User: The target is a GNAT family acetyltransferase from Bacteroidota, possibly a single domain of it: MPNKVLAPQSFIYKVNPDLGELDWNHICELFASVNWRTRTAEELKKAFSTGSWKIFVYKDDQLIGFGRTIDDGRYYAMLGDVIVDPDFQGQGLGKEIVNRLNALLQDYHFVTLTAAPGKGDFYTSLGWKKQTTAYIWPQGPKQLRQHTAEG

The starting design is a 77-residue minibinder: MSEEEEIDKIVEKRAKEIIEKLKEEYKDFDEFSPSELKRVKRKVNGKEYRARKITVTFKKGKEKREIEIHIDFPIEN

Predicted starting complex, target first:
Amino acid sequence: MPNKVLAPQSFIYKVNPDLGELDWNHICELFASVNWRTRTAEELKKAFSTGSWKIFVYKDDQLIGFGRTIDDGRYYAMLGDVIVDPDFQGQGLGKEIVNRLNALLQDYHFVTLTAAPGKGDFYTSLGWKKQTTAYIWPQGPKQLRQHTAEG
Amino acid sequence: MSEEEEIDKIVEKRAKEIIEKLKEEYKDFDEFSPSELKRVKRKVNGKEYRARKITVTFKKGKEKREIEIHIDFPIEN
């Protein structure tokens, strides 16, 4: 098949890998690439160690995306830190991360997330429903503007 | 040979390469269990892919590591 001389595109999804073997400086860079620049490698590793589920996505040996749960292991969970390297966005990786984390939470009683501003359509396209009963205690004026009707 | 069978052969070769790297990464684990290759279709922003999935599992006592390998081909319309 001479017209199909294309290497297939492959992605590798790892659930709950050994966190000590990950490149946390690179993970910080991925946070920074989506404008989340206040996190340190040490603090991120600590945060990722607390939830029941994490998923990391690779193309070849390059880490290009991830996501995690913030949860009590039984009743309540929130998805957090769903990030895909900007160079690899638009290929369905975020959808796969979210869908797989959600599947791992199927027996929990209450599963939520807070979408980044402007990302609501992404989650509704995956079947998530906008929650009318969520409340935020804003940690500053930016959160008030971005996450509440009061702006 | 059908186009789907040709894709399966390419995927099996690529998957074998990936799995050998994973076996080295997880060489301290006692058990290795690959799934059967699954044919799936994916649609992203209106573009369709003939995707293939293989799940591999490594076990060491109570520890379990699950890795899913996705290999995508675009579909011509």
């Amino acid at each position: 098949m001479p017209n199909k001389v294309l290497a297939p595109q492959s992605f590798i999804y790892k659930v709950n890998p050994d966190l000590g073997e990950l490149d946390w400086n690179h993970i910080c860079e991925l946070f920074a690439s989506v404008n989340w620049r206040t996190r340190t490698a040490e603090e991120l590793k600590k945060a990722f160690s607390t939830g029941s589920w994490k998923i990391f996505v690779y193309k070849d040996d390059q880490l290009i995306g991830f996501g995690r749960t913030i949860d009590d292991g039984r009743y309540y969970a929130m998805l957090g830190d769903v990030i895909v390297d900007p160079d690899f966005q638009g290929q369905g990786l975020g959808k796969e991360i979210v869908n797989r984390l959600n599947a791992l939470l199927q027996d929990y009683h209450f599963v939520t997330l807070t979408a980044a501003p402007g990302k609501g359509d992404f989650y509704t396209s995956l079947g998530w429903k906008k929650q009318t009963t969520a409340y935020i205690w804003p940690q500053g004026p930016k959160q008030l503007r971005q996450h509440t009707a009061e702006g | 040979m059908s186009e789907e069978e040709e894709i399966d052969k390419i995927v099996e070769k690529r998957a074998k390469e990936i799995i050998e790297k994973l076996k080295e990464e997880y060489k301290d684990f006692d058990e290795f269990s690959p799934s059967e290759l699954k044919r799936v279709k994916r649609k992203v922003n209106g573009k369709e892919y003939r995707a293939r999935k293989i799940t591999v599992t490594f076990k060491k006592g109570k520890e379990k590591r699950e890795i899913e390998i996705h290999i995508d081909f675009p579909i011509e319309n």

Where does it sit?

Advisor: Binder strand 4 pairs with the target strand running from Gln9 to Val15, and binder helix 1 lies against target Pro8, Ile12 and Lys14. The binder's sheet also reaches the target's Gly90 to Gly92 loop and the helix bearing Glu96 and Arg100. All structures and binding effects here are computed, not measured. Each mutant is built on, and compared with, the best design so far, called the reference.

User: Briefly: E6M/L22E/I71Q and binding?

Advisor: Predicted to impair it. Binder Glu22 gains a salt bridge to target Lys14, while position 6 makes no lasting contact either way. Binder Gln71 rests on target Ser10, where isoleucine met Pro8. No single change can be blamed, and the start remains the reference.

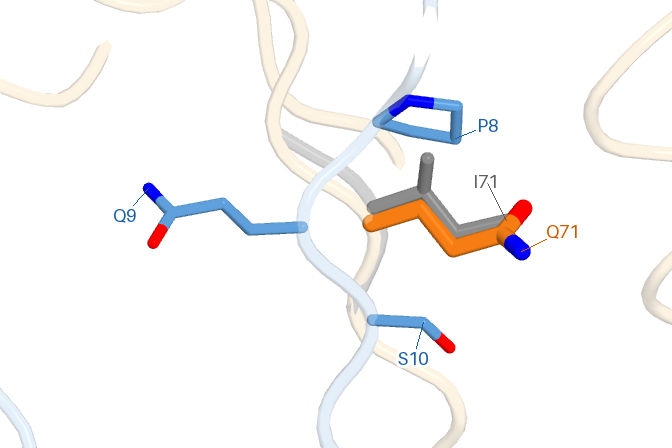
I71Q beside target Pro8, Gln9 and Ser10, with the old side chain gray, the new one orange and target residues blue. These views use one predicted model apiece and draw its polar contacts as dashes; the text counts only contacts that most of the models share.

User: How would you characterise the impact of P74L on the bound state?

Advisor: The modelled bound state is stabilised. Binder Pro74, on strand 4, has no stable partner, whereas leucine lies against target Leu6, and binder Phe73 now reaches target Val5. Added hydrophobic contact plausibly helps. This becomes the reference.

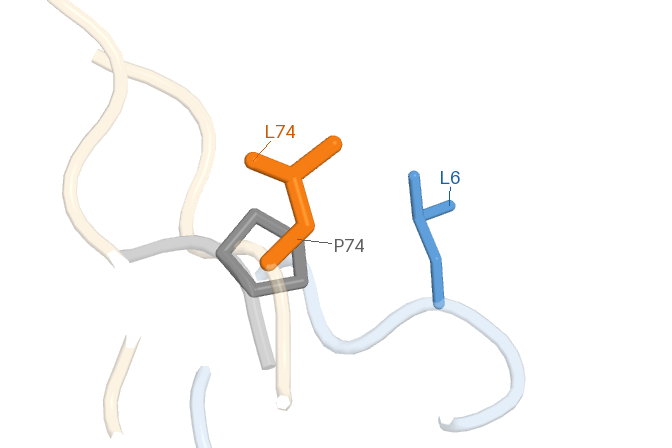
P74L beside target Leu6.

User: Does A51R/H70L/I71T improve binding, or is it a liability?

Advisor: It improves predicted binding. On binder strand 3, Arg51 forms a salt bridge with target Glu96 that alanine cannot, though it nears the like-charged target Arg100. Binder Leu70 keeps histidine's backbone bond to target Phe11 and contact with Tyr13, but leaves Glu96. Binder Thr71 replaces a loosely placed isoleucine and hydrogen-bonds to target Ser10. The changes share the credit and all enter the reference.

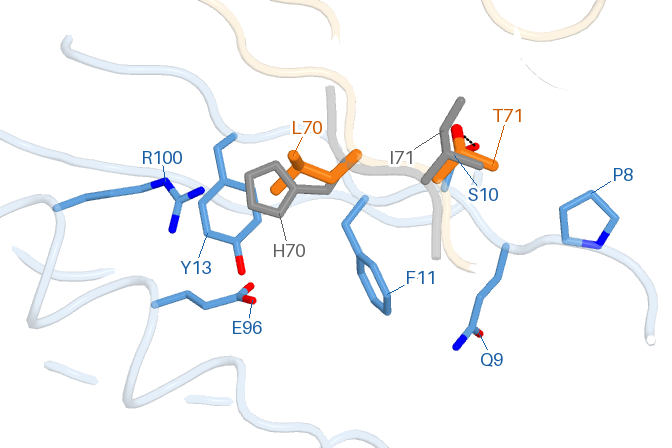
H70L/I71T with target Ser10, Phe11, Tyr13 and Glu96.

User: Before I put D72S on the order sheet, does it hurt binding?

Advisor: Yes, predicted binding suffers badly. Serine keeps the backbone bond to target Gln9, but binder Arg42 and Asn45 lose their hydrogen bonds to the target loop at Gln91 and Gly90. Aspartate may help hold that region in place indirectly.

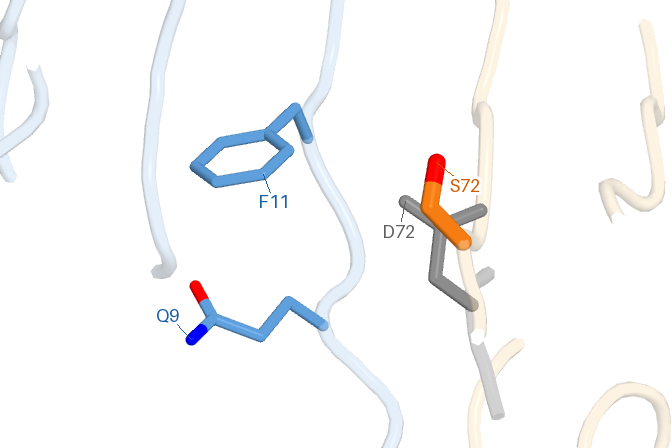
D72S beside target Gln9 and Phe11.

User: Rate Y26M as positive, negative, or null for affinity.

Advisor: Negative, by prediction. Tyr26, on binder helix 1, only grazes target Lys14, and methionine makes no lasting contact. So small a difference leaves the result largely unexplained.

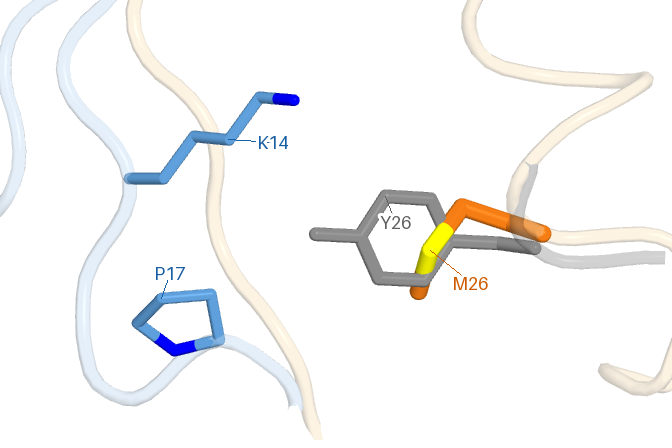
Y26M near target Lys14 and Pro17.

User: Rate E68S: helps, hurts, or neutral?

Advisor: Hurts, in the model. This strand 4 position keeps its backbone bond to target Tyr13, but its salt bridge with target Arg100 becomes a plain hydrogen bond. Binder Lys53 also sits near that arginine now, so the negative charge probably matters in this positive patch.

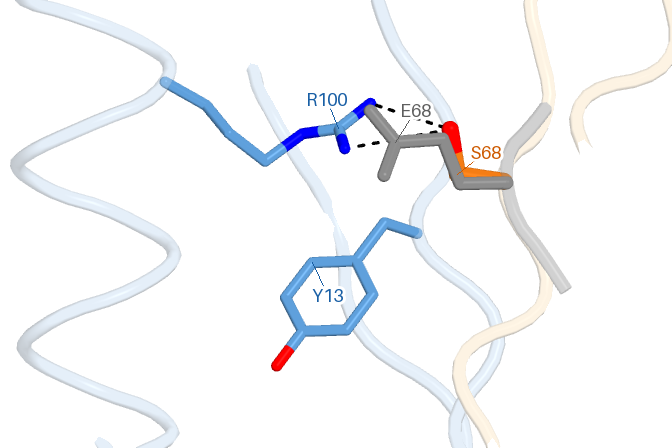
E68S beside target Tyr13 and Arg100.

User: Briefly: F73R and binding?

Advisor: Predicted to impair it severely. Binder Phe73 covers target Val5 and Pro8, whereas arginine only brushes target Pro8 and Gln91. A charged group seems ill suited to this nonpolar surface.

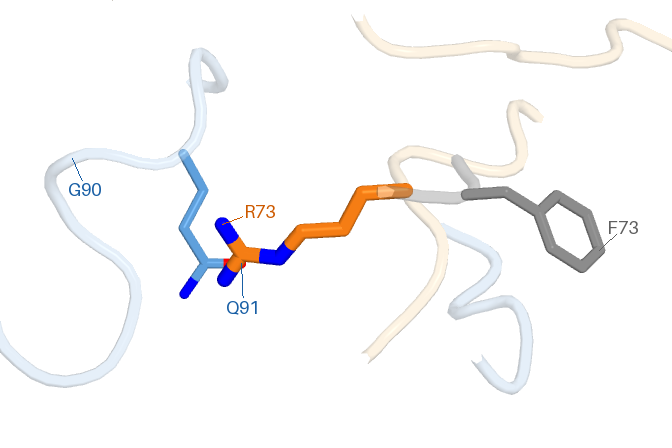
F73R near target Gly90 and Gln91, with the old binder laid onto the new pose.

User: How does R65A affect the bound state?

Advisor: The computed bound state is destabilised. Arg65, on binder strand 4, skims target Asn16, Pro17 and Asp18, which alanine does not, and binder Arg14 also comes off target Pro8. Lost attraction to the target's aspartate is one possible cause.

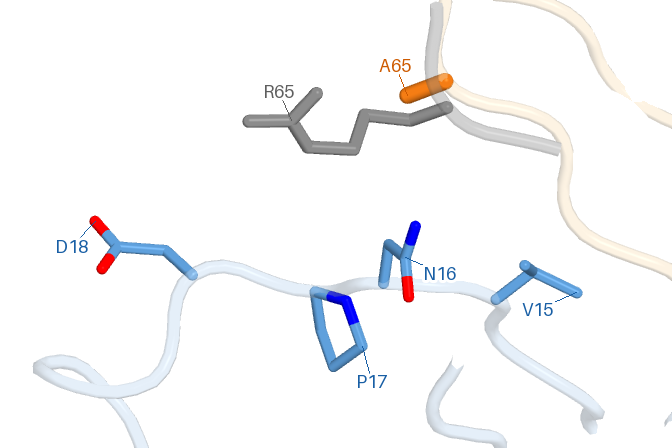
R65A near target Val15 through Asp18.

User: Does V11A improve binding, or is it a liability?

Advisor: It is expected to improve binding. Neither residue at this helix 1 position holds a target contact, but binder Arg14 gains a hydrogen bond to target Ser10. The smaller side chain may let the helix settle differently, though the contacts don't establish that. Ala11 joins the reference.

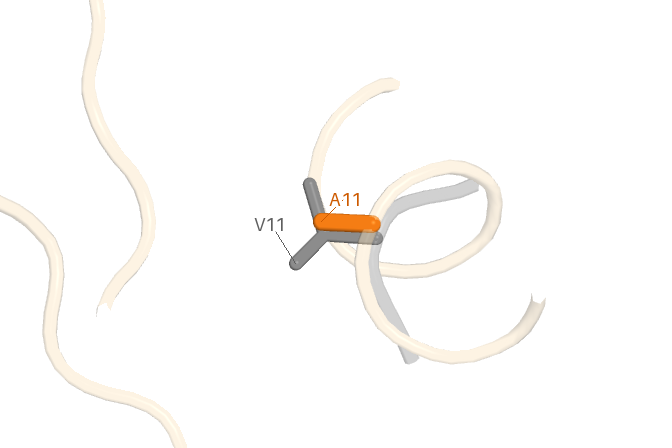
V11A, with no target residue close enough to draw.

User: Before I order N77Q, does it hurt binding?

Advisor: No, it's predicted to be essentially neutral. The binder's last residue trades a glancing contact with target Asn3 for equally faint ones with Met1 and Pro2. The reference keeps asparagine.

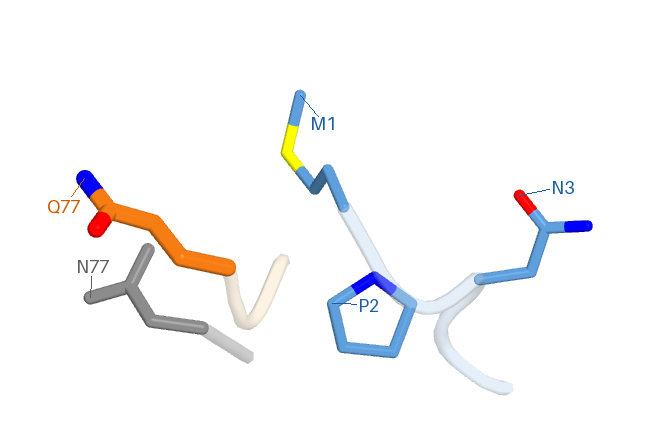
N77Q near target Met1, Pro2 and Asn3.

User: Rate F73M as positive, negative, or null for affinity.

Advisor: Most likely null, as computed. Methionine gives up target Val5 but still covers Pro8. Binder Ile10 also reaches that proline, and binder Arg65 bonds to the backbone of target Asn16. Another hydrophobic side chain apparently serves, though the reference keeps Phe73.

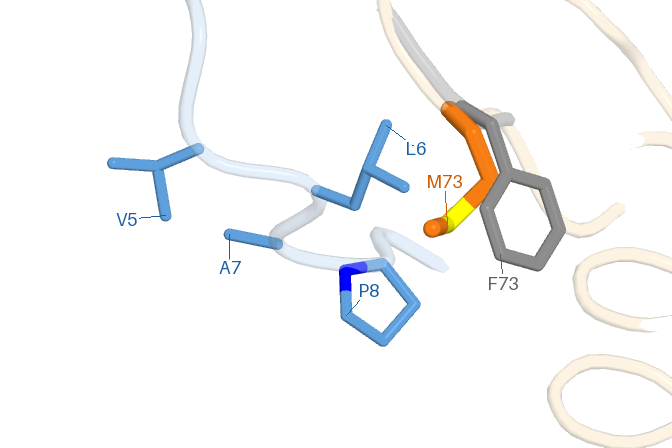
F73M beside target Val5 through Pro8.

User: Rate I75G: helps, hurts, or neutral?

Advisor: Neutral, by prediction. Glycine loses isoleucine's contact with target Asn3, and binder Leu74 comes off target Leu6. This end of strand 4 seems forgiving, and that leucine contact may not be the whole reason P74L helps.

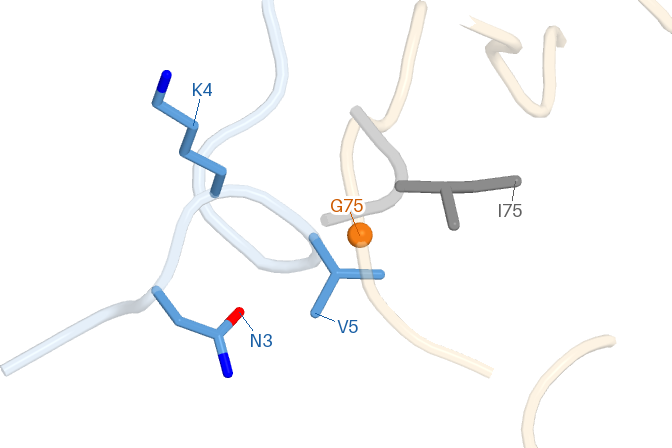
I75G near target Asn3, Lys4 and Val5.

User: Briefly: I7Y/E25I/R42Y and binding?

Advisor: Predicted to impair it greatly. In the reference, binder Ile7 has no firm target contact, binder Glu25 pairs with target Lys14, and binder Arg42, on strand 2, engages target Glu96 and the Gln91 backbone. The mutant cannot be placed reliably, so its contacts are unknown. Removing those charge pairs is a plausible cause.

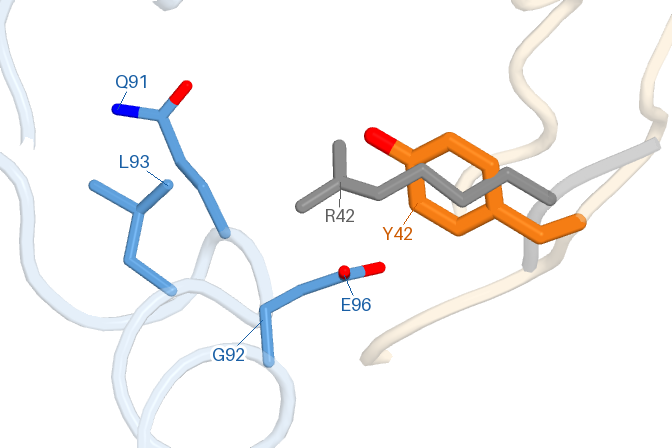
R42Y with target Gln91, Gly92, Leu93 and Glu96.

User: How would you characterise the impact of R65Y/E66T/D72K on the bound state?

Advisor: It is strongly destabilised in the model. Binder Tyr65 only grazes target Asn16, and binder Thr66 loses glutamate's backbone bond to target Val15. Binder Lys72 stays paired with target Gln9 and reaches Phe11 and the Gln91 backbone, which binder Arg42 releases. Frayed strand pairing and the charge reversal could both contribute.

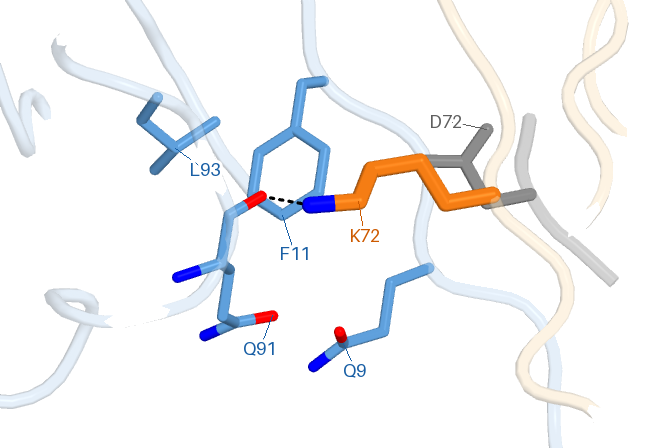
D72K with target Gln9, Phe11, Gln91 and Leu93.

User: Does I18P improve binding, or is it a liability?

Advisor: It's a predicted liability. Binder Ile18 sits against target Ile12, which proline hardly reaches, and proline probably distorts helix 1 too. Binder Ile69 picks up contact with target Ile12 without making up the loss.

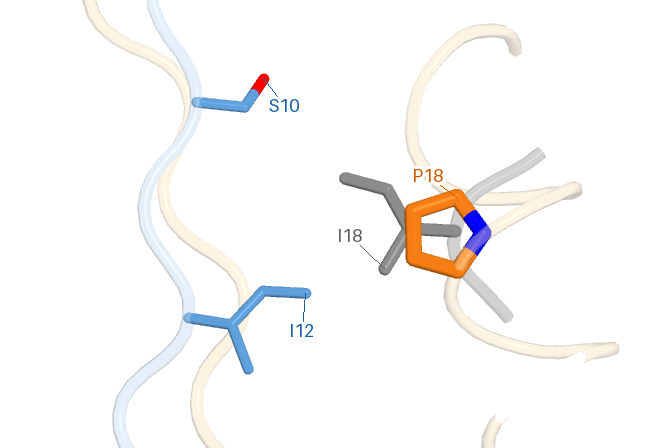
I18P beside target Ser10 and Ile12.

User: Before E36P/L70Q/T71I goes on the order sheet, does it hurt binding?

Advisor: Yes, computed binding suffers greatly. Binder loop position 36 stays out of contact. Binder Gln70 keeps leucine's contacts and adds a hydrogen bond to target Glu96, while binder Arg42 loses its salt bridge there. Binder Ile71 trades the hydrogen bond to target Ser10 for contact with Pro8. Those polar losses may matter, but no change is isolated.

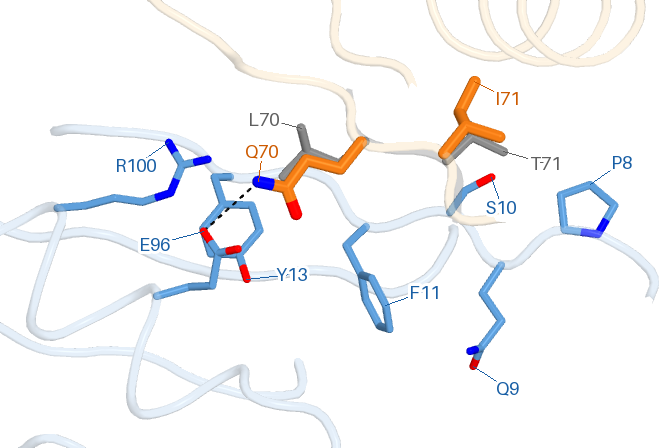
L70Q/T71I with target Pro8, Ser10, Tyr13 and Glu96.

User: Rate I75V as positive, negative, or null for affinity.

Advisor: Null is the prediction. The shorter valine loosens the contact with target Asn3, which seems dispensable, as with glycine.

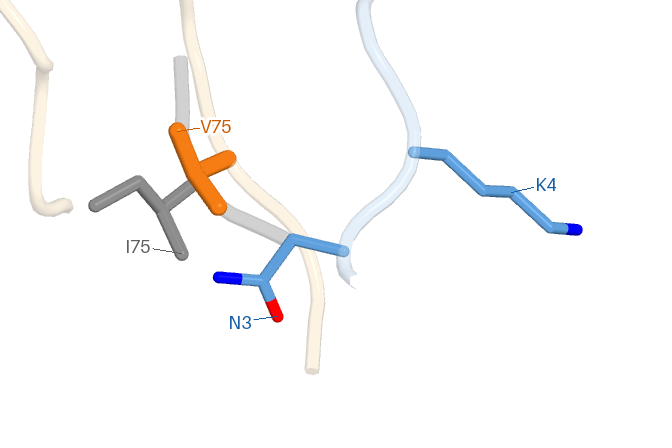
I75V near target Asn3 and Lys4.

User: Rate E3Y: helps, hurts, or neutral?

Advisor: Neutral, as modelled. Early in binder helix 1, Glu3 brushes target Val5, whereas tyrosine leans on target Met1. Chain ends are often mobile, which may be why this earns nothing.

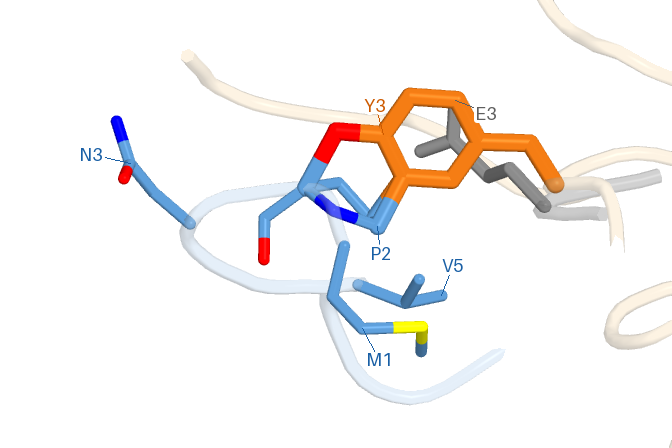
E3Y near target Met1, Pro2, Asn3 and Val5.

User: Briefly: I67V/L70Y/F73Y and binding?

Advisor: Expected to impair it. Binder Val67 still meets target Lys14. Binder Tyr70 keeps leucine's contacts and adds packing and a hydrogen bond with target Arg100, while binder Tyr73 holds target Pro8 but loses Val5. That loss alone is an unlikely cause, since F73M tolerates it, and the contacts identify no culprit.

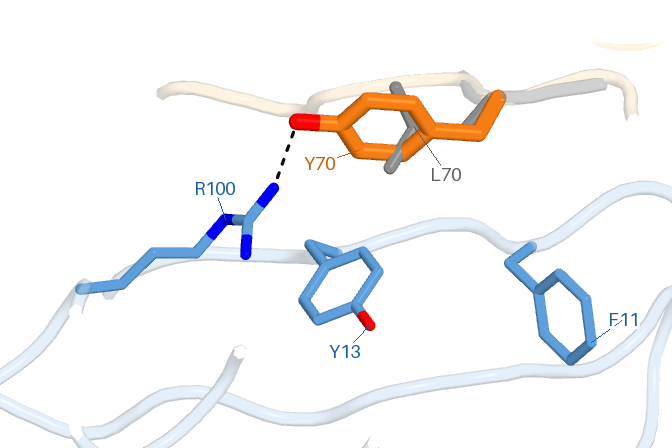
L70Y beside target Phe11, Tyr13 and Arg100.

User: Which design comes out best?

Advisor: The one carrying V11A/A51R/H70L/I71T/P74L, predicted to bind far better than the start, with a confidently modelled interface: MSEEEEIDKIAEKRAKEIIEKLKEEYKDFDEFSPSELKRVKRKVNGKEYRRRKITVTFKKGKEKREIEILTDFLIEN

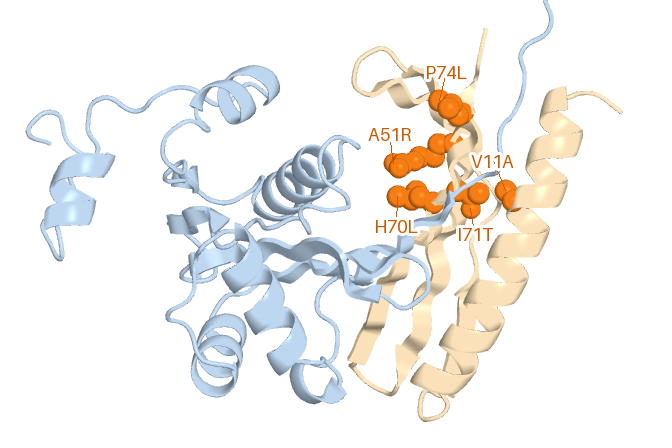
The final complex, with the target pale blue, the binder pale orange and side chains that differ from the start as orange spheres.

User: What does this target want from a binder?

Advisor: The predictions favor an extended strand pairing, with binder positions 66, 68, 70, 72 and 76 bonded through the backbone to target Val15, Tyr13, Phe11, Gln9 and Lys4. Side chains still matter along it. The favored binder has aspartate at 72, glutamate at 68 facing target Arg100, phenylalanine or methionine at 73 over target Pro8, and leucine at 74. Binder Arg51, Leu70 and Thr71 are favored as a set, meeting target Glu96, Tyr13 and Ser10.

Around the strand, the best model has binder Ile18 on target Ile12, binder Glu25 paired with target Lys14, and binder Arg42 with target Glu96. Binder Ala11, Tyr26 and Arg65 are preferred despite little direct contact, while positions 3, 75 and 77 tolerate the changes tried.

The predictions argue against losing the binder's acids at 68 or 72, putting arginine at 73, or placing proline in the middle of helix 1. Extra contacts alone do not ensure better predicted binding.